Client: The target is Immunity protein 51 from Actinoplanes, or possibly one domain of it.

Target sequence: MSFSLLWRHGASSAHDEIPDETLYKLLAELDEGEDAEHGDVWLSEDATGWGIGVFAGDRGLVVLENTESDGRPFHRTGVSRQEAFVLFRRAADGQMAAIRAEPWRPGYGPE

Starting minibinder, 87 residues: MSVEDVQRLLEKIKDENVPSKALYSLKMLASGDIDNEPGFLRAIRVLEHALDVAKKNPGMLSKEEIEAIAEIIEYAREEVARLIAAR

Computed backbone of the complex, before any changes:
């Protein structure tokens, strides 16, 4: 299955398999100082449109969305960087359906 | 500008001309489903990328479509500024 990574500064890359080191590097970009316009990195399944976004800052915000659907996005807060890595690793290992089945809240973040 | 203004601008944009991620963000903005800073920032990023792609591929979007997307980006930036100021 092909995955797309969106790096914090706009670069994208396609992968059939994603090494752990690549996921660590992707998440490490969230620690590169403040950039209000580039606060997030993403892993997406190309075939389905499901994607997981991890946001910079101390809120621990993670967003789940399907850009090939008309459905609303979903989010979680309080996700540590280690937990975000586990989410990305699971998605890259083909476990997106299990991730979607976890409790999420609607929207891009808390009101 | 308001969500109603975004809806009017969206009428100028043909769905088939816009990459799926950008179309998704436009629809979420027009429905009012984006109402917080992270959501608006995500939408801005996706729409700016779509304009960059259109710049590299002349004819992908009409001038009217480019202008409509640019106005929607400005709406989202104004909303971010409002949300930050309200803290």
């Amino acid at each position: 299955m092909s995955f797309s990574l969106l790096w914090r500064h706009g670069a994208s890359s396609a992968h059939d398999e994603i090494p752990d080191e690549t996921l660590y590097k992707l998440l490490a970009e969230l620690d590169e100082g403040e950039d209000a316009e580039h606060g997030d990195v993403w892993l997406s399944e190309d075939a389905t449109g499901w994607g997981i976004g991890v946001f910079a800052g101390d809120r621990g915000l993670v967003v789940l969305e399907n850009t090939e659907s008309d459905g609303r996005p979903f989010h979680r807060t309080g996700v540590s960087r280690q937990e975000a890595f586990v989410l990305f690793r699971r998605a890259a290992d083909g476990q997106m359906a299990a991730i979607r089945a976890e409790p999420w809240r609607p929207g891009y973040g808390p009101e | 500008m308001s969500v109603e203004d975004v809806q009017r601008l969206l009428e100028k944009i043909k769905d088939e001309n816009v990459p799926s991620k950008a179309l998704y963000s436009l629809k979420m903005l027009a429905s009012g489903d984006i109402d917080n800073e992270p959501g608006f920032l995500r939408a801005i990023r996706v729409l700016e990328h779509a304009l960059d792609v259109a710049k590299k591929n002349p004819g992908m979007l009409s001038k009217e479509e480019i202008e409509a997307i640019a106005e929607i980006i400005e709406y989202a930036r104004e909303e971010v500024a409002r949300l930050i100021a309200a803290r």

Where does the binder sit?

Consultant: Across strands bearing target Leu6, Asp40, Trp42, Phe55 and Glu65, and the loops around them. The structures and binding effects are predictions rather than measurements, and may be mistaken.

Client: The first trial combines Glu37→Tyr and Pro38→Gln in binder helix 3. Binder Glu37 has no stable partner, while Pro38 rests on target Phe55 and Leu61. How does binding shift, if at all?

Consultant: Predicted binding shifts downward, so the starting design remains the running best. No reliable pose emerges. Polar glutamine may suit that hydrophobic patch poorly, but either substitution could be responsible.

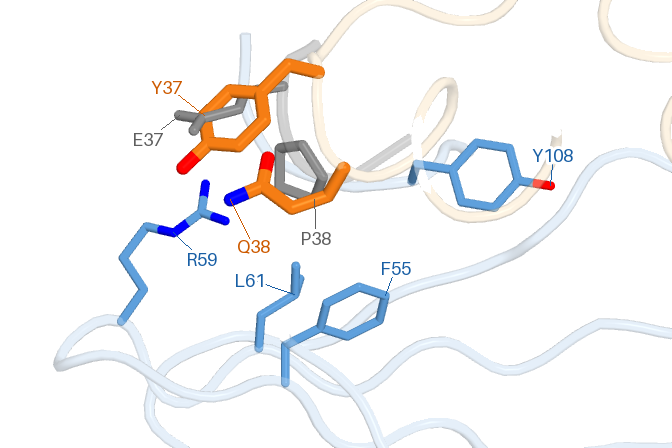
Binder Glu37→Tyr and Pro38→Gln, with old side chains gray, new ones orange, and target Phe55, Arg59, Leu61 and Tyr108 blue. Throughout, dashed lines are the polar contacts of just the one model drawn; the discussion ignores those that don't recur across predictions.

Client: Binder Arg45, in helix 3, hydrogen-bonds to the backbone of target Trp7, Arg8 and Asp40, and forms a salt bridge with Asp40. Is Arg45→Glu a gain, loss or wash?

Consultant: A large predicted loss, and it is dropped. The binder cannot be placed with confidence. Glutamate cannot donate hydrogen bonds to backbone carbonyls, and target Asp40 probably repels it.

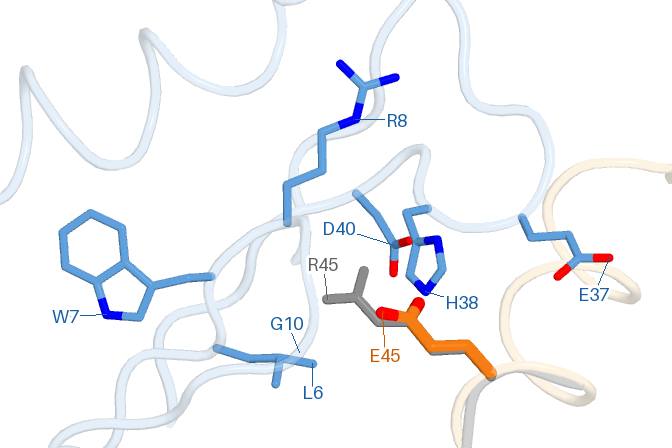
Binder Arg45→Glu, overlaid on the earlier pose, with target Trp7, Arg8 and Asp40.

Client: At that same site by target Asp40, is Arg45→Lys an upgrade over the running best?

Consultant: Yes, a predicted upgrade, and it is kept. Lysine preserves the backbone hydrogen bonds and salt bridge, and also lies against target Leu6. Its slimmer tip may fit better while supplying the same charge.

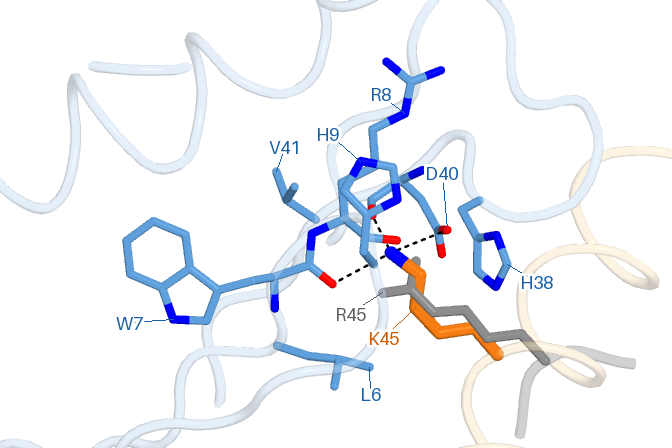
Binder Arg45→Lys with target Leu6, Trp7, Arg8 and Asp40.

Client: Binder Asp33, in a loop, touches target Arg72. Will the target be bound less tightly after Asp33→Glu?

Consultant: No, more tightly in the prediction, so Glu33 carries forward. It has no consistent target contact in this model, although binder His49 now meets target Leu6 and hydrogen-bonds to Ser12. The local contacts don't explain the gain.

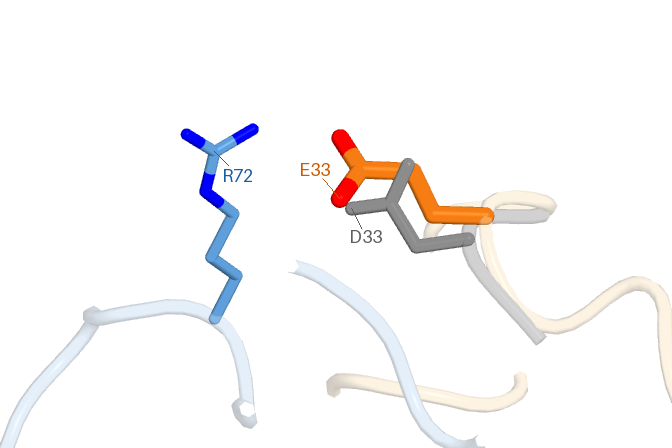
Binder Asp33→Glu with target Arg72.

Client: Binder Arg42, in helix 3, lies against target Trp42 and Tyr108 and pairs with Glu65. Which way does binding move with Arg42→Phe, if at all?

Consultant: Sharply downward, by prediction, so Arg42 stays. There is no trustworthy pose to inspect. Phenylalanine might seem suited to aromatic neighbours, but it cannot form the salt bridge to target Glu65, a likely cost.

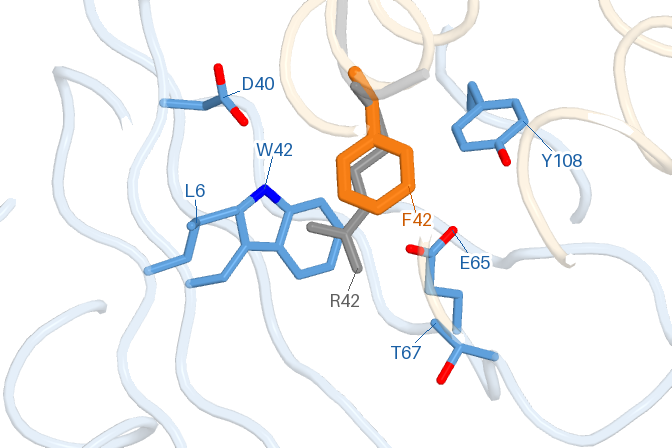
Binder Arg42→Phe with target Trp42, Glu65 and Tyr108.

Client: Back to binder Pro38, on target Phe55 and Leu61. Quick check on Pro38→Tyr: gain, loss or wash?

Consultant: A computed gain, giving a new running best. Tyrosine keeps those contacts, reaches target His38 and Arg59, and hydrogen-bonds to Arg59. Binder Tyr24 also picks up target Asn66. The ring at position 38 probably covers the hydrophobic patch more fully, with its hydroxyl at the polar rim.

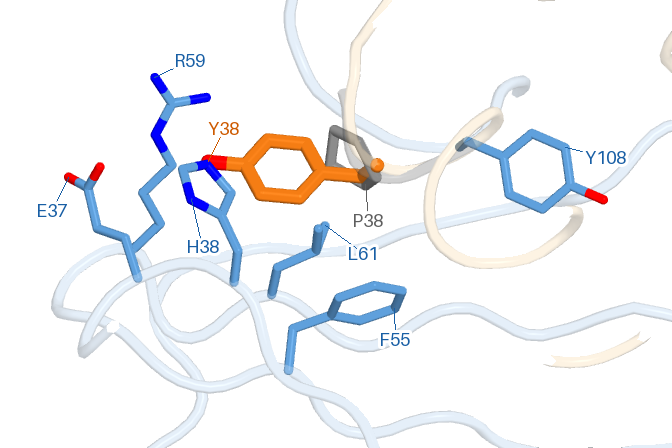
Binder Pro38→Tyr with target His38, Phe55, Arg59 and Leu61.

Client: With that tyrosine spanning target His38, Phe55, Arg59 and Leu61, is Tyr38→Ser an upgrade?

Consultant: No, a predicted downgrade, so Tyr38 remains. Serine still touches target Phe55 and hydrogen-bonds to Arg59, but loses His38 and Leu61. This suggests that a hydroxyl cannot make up for the ring's packing.

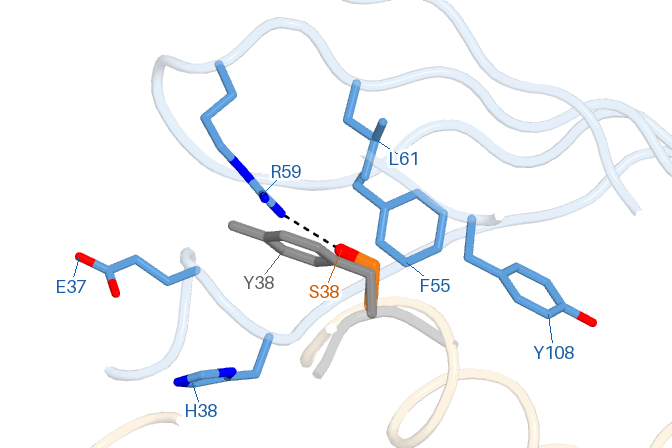
Binder Tyr38→Ser with target His38, Phe55, Arg59 and Leu61.

Client: Binder loop residue Asn36 contacts target Tyr108 and Gly109, while binder Arg42 engages target Trp42, Tyr108 and Glu65. Is binding looser after Asn36→Asp with Arg42→Lys?

Consultant: Yes, it is predicted to be much looser, and neither is kept. Asp36 forms a salt bridge with target Arg59. Lys42 retains the Glu65 bridge and sits against target Asp40, Trp42 and Phe55. Both positions let go of target Tyr108, which may be the cost, though their effects cannot be separated.

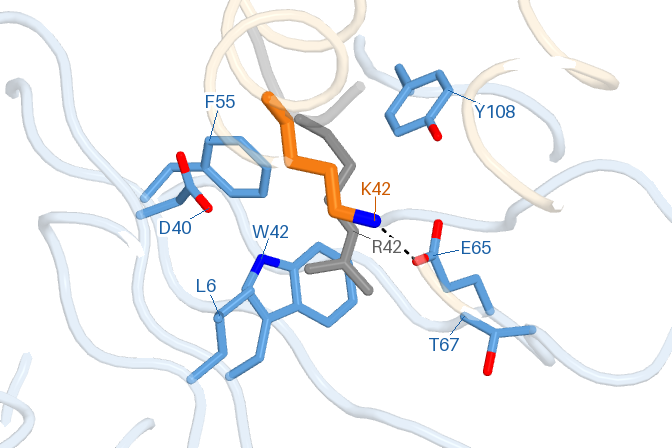
Binder Arg42→Lys with target Asp40, Trp42, Phe55, Glu65 and Tyr108.

Client: In helix 2, binder Tyr24 lies along target Glu65, Asn66 and Thr67 and hydrogen-bonds to the Gly71 backbone. Tyr24→Gln: gain, loss or wash?

Consultant: A large modelled loss, so Tyr24 stays. Glutamine only grazes target Thr67 and Glu68, and the pose shifts. Binder Ser20, Lys21 and Met28 lose their respective contacts with target Glu68, Thr67 and Pro73. The rigid ring seems to seat this whole helix.

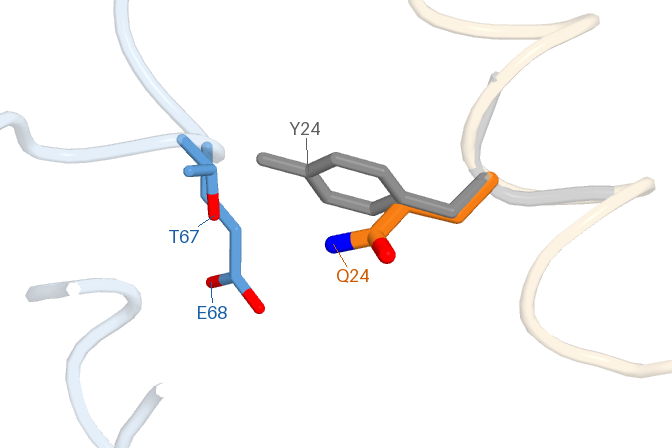
Binder Tyr24→Gln, with the old binder overlaid on the new pose, beside target Thr67 and Glu68.

Client: Binder Lys45 bridges to target Asp40 and bonds to the backbone of Trp7, Arg8 and Asp40. Does Lys45→Tyr improve on the running best?

Consultant: No, it is a major predicted downgrade and is discarded. Tyrosine adds contact with target Gly10 and His38, but the salt bridge goes, and of the backbone bonds only that to Trp7 survives. Extra bulk apparently cannot replace a positive charge here.

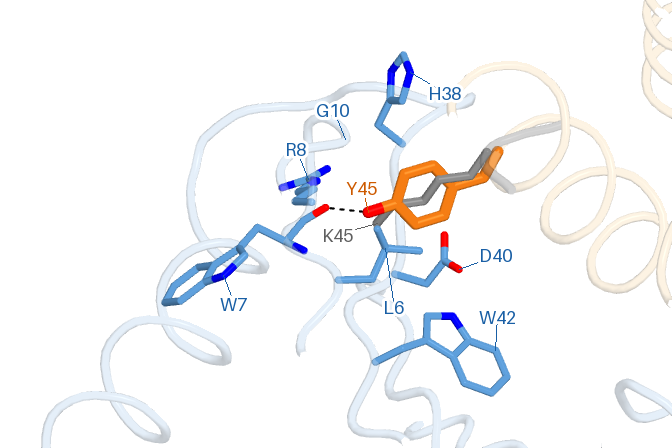
Binder Lys45→Tyr with target Trp7, Gly10, His38 and Asp40.

Client: In helix 2, binder Tyr24 covers target Glu65 through Thr67, and binder Met28 touches target Pro73. Will the target be held less tightly after Tyr24→Ser with Met28→Leu?

Consultant: Yes, far less tightly by prediction, so both are dropped. Ser24 just brushes target Thr67, and Leu28 scarcely reaches target Tyr108, which binder Ile34 and Asn36 no longer contact. Losing the ring is a plausible cause, given the glutamine result, but Leu28 may contribute.

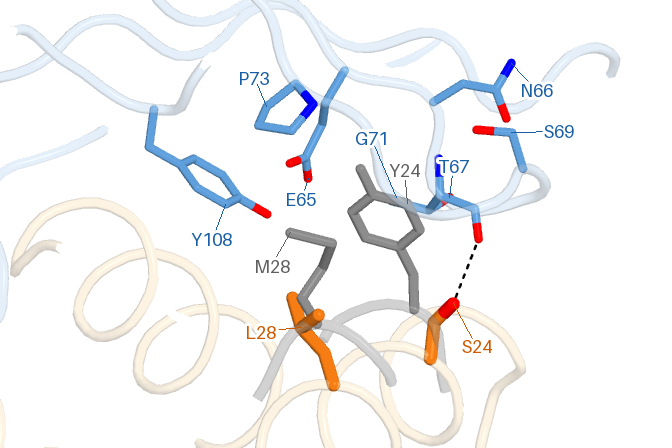
Binder Tyr24→Ser and Met28→Leu with target Glu65, Thr67, Pro73 and Tyr108.

Client: Binder Lys45 pairs with target Asp40, and binder His49, a helical turn away, now only skims target Leu6, Gly10 and Ser12. How does binding shift, if at all, with Lys45→Arg and His49→Gln?

Consultant: Predicted binding stays about level, and the running best stands. Arginine makes the same backbone bonds and salt bridge, while Gln49 rests on target Leu6. Since lysine fares better in the earlier comparison, glutamine might be compensating, but it is not tested alone.

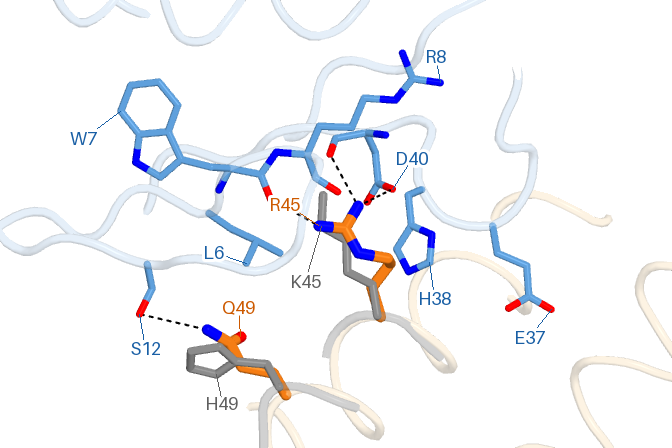
Binder Lys45→Arg and His49→Gln with target Leu6, Arg8, Ser12 and Asp40.

Client: Binder Glu37 lightly touches target His38, and binder Tyr38 covers the target's Phe55 patch and bonds to Arg59. Glu37→Phe with Tyr38→Phe: gain, loss or wash?

Consultant: A heavy predicted loss, so neither carries forward. Phe37 settles against target His38. Phe38 keeps target Phe55, Arg59 and Leu61, but loses His38 and the hydrogen bond. The missing hydroxyl could matter, as could replacing the charge at binder position 37 with a ring.

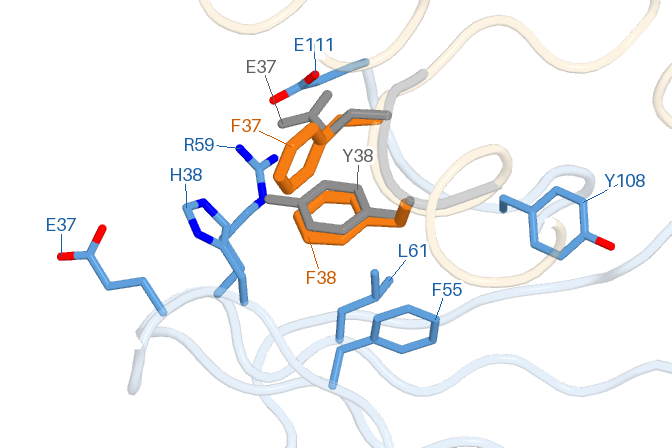
Binder Glu37→Phe and Tyr38→Phe with target His38, Phe55, Arg59 and Leu61.

Client: Binder loop residue Asp35 sits near the like charge of target Glu111, and binder Leu41, in helix 3, contacts target His38. Is Asp35→Leu with Leu41→Val an upgrade?

Consultant: Yes, a computed upgrade, and both join the running best. Leu35 leans on target Glu111, and Val41 on target Glu37 and Phe55. Binder Glu48 gains a hydrogen bond to target His38, and binder Arg77 a salt bridge to target Glu37. Less repulsion, a closer fit around the smaller valine, or both could explain it.

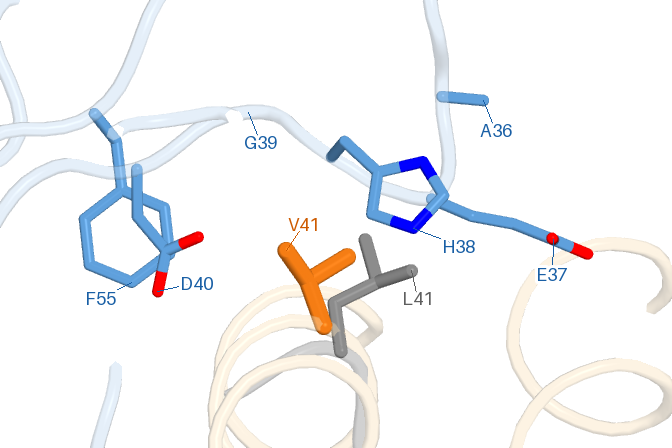
Binder Leu41→Val with target Glu37, His38 and Phe55.

Client: Given that bond from binder Glu48, in helix 3, to target His38, will the target be bound less tightly after Glu48→Ile?

Consultant: No, about equally tightly in the prediction, and Glu48 stays. Isoleucine finds no lasting partner, and binder Val41 and Lys45 lose some packing. The hydrogen bond seems to add little, perhaps because water competes for it.

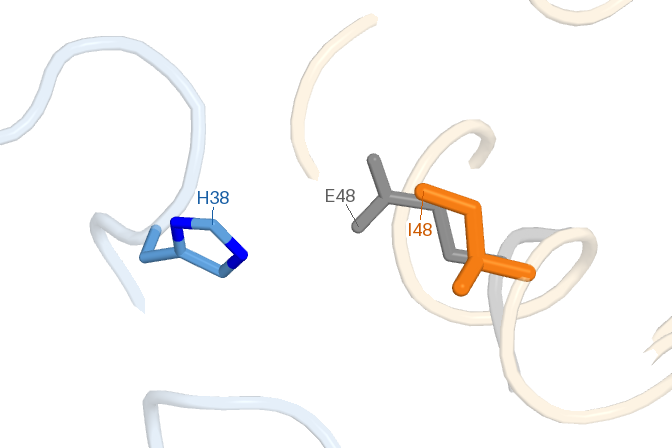
Binder Glu48→Ile with target His38.

Client: Binder Arg77, in helix 4, has that salt bridge to target Glu37. What shift, if any, comes with Arg77→Glu?

Consultant: Essentially none is predicted, and Arg77 is retained. Glu77 still lies against target Glu37 despite their like charges. Solvent may screen this pair, so a salt bridge in a model need not be an important one.

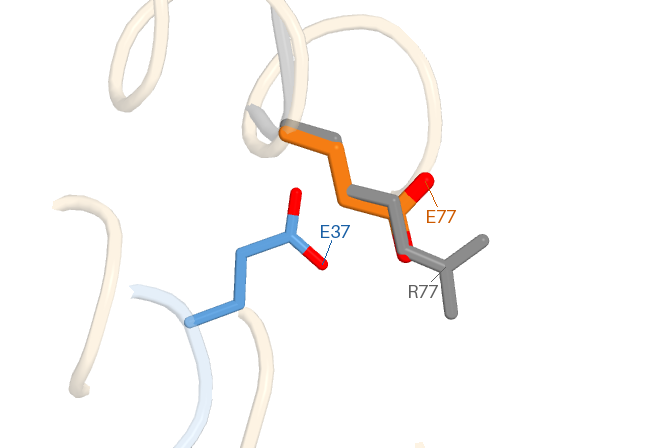
Binder Arg77→Glu with target Glu37.

Client: Which design is best overall?

Consultant: The one carrying Asp33→Glu, Asp35→Leu, Pro38→Tyr, Leu41→Val and Arg45→Lys. It is predicted to bind far better than the start, with a confidently modelled interface.

Its sequence: MSVEDVQRLLEKIKDENVPSKALYSLKMLASGEILNEYGFVRAIKVLEHALDVAKKNPGMLSKEEIEAIAEIIEYAREEVARLIAAR

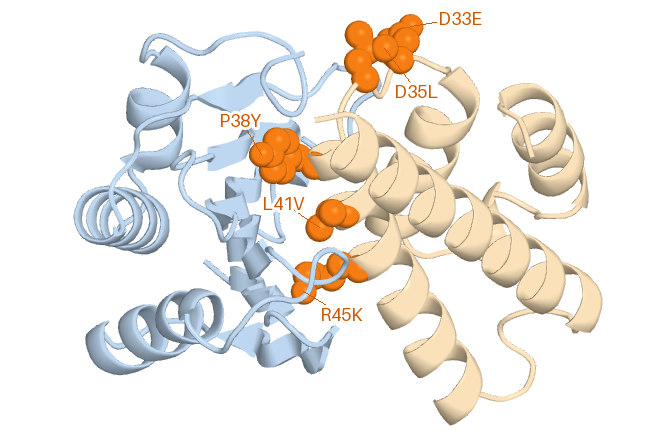
The whole final complex, with the target pale blue, the binder pale orange and side chains that differ from the start as orange spheres.

Client: What does this target want from a binder?

Consultant: The predictions favor a positive hydrogen-bond donor at binder position 45, facing target Asp40 and the nearby backbone. Lysine leads, and arginine is workable. They also favor arginine at binder position 42, against target Trp42, Glu65 and Tyr108, and tyrosine at binder position 24, reaching target Thr67 and Gly71.

At binder position 38 they prefer tyrosine, covering target Phe55 and Leu61. Its hydrogen bond to target Arg59 is absent from the final model, so packing is its steadier feature. Binder Glu33 is favored too, and does pair with target Arg72 in that model. Binder Leu35 and Val41 are supported only as a pair, while positions 48 and 77 tolerate the substitutions tried.

On the binder, the predictions argue against an acid or aromatic ring at 45, phenylalanine at 42, and smaller polar residues in place of either tyrosine. Aromatics at 37, and Asp36 with Lys42, also warrant caution, though that evidence comes only from combined substitutions.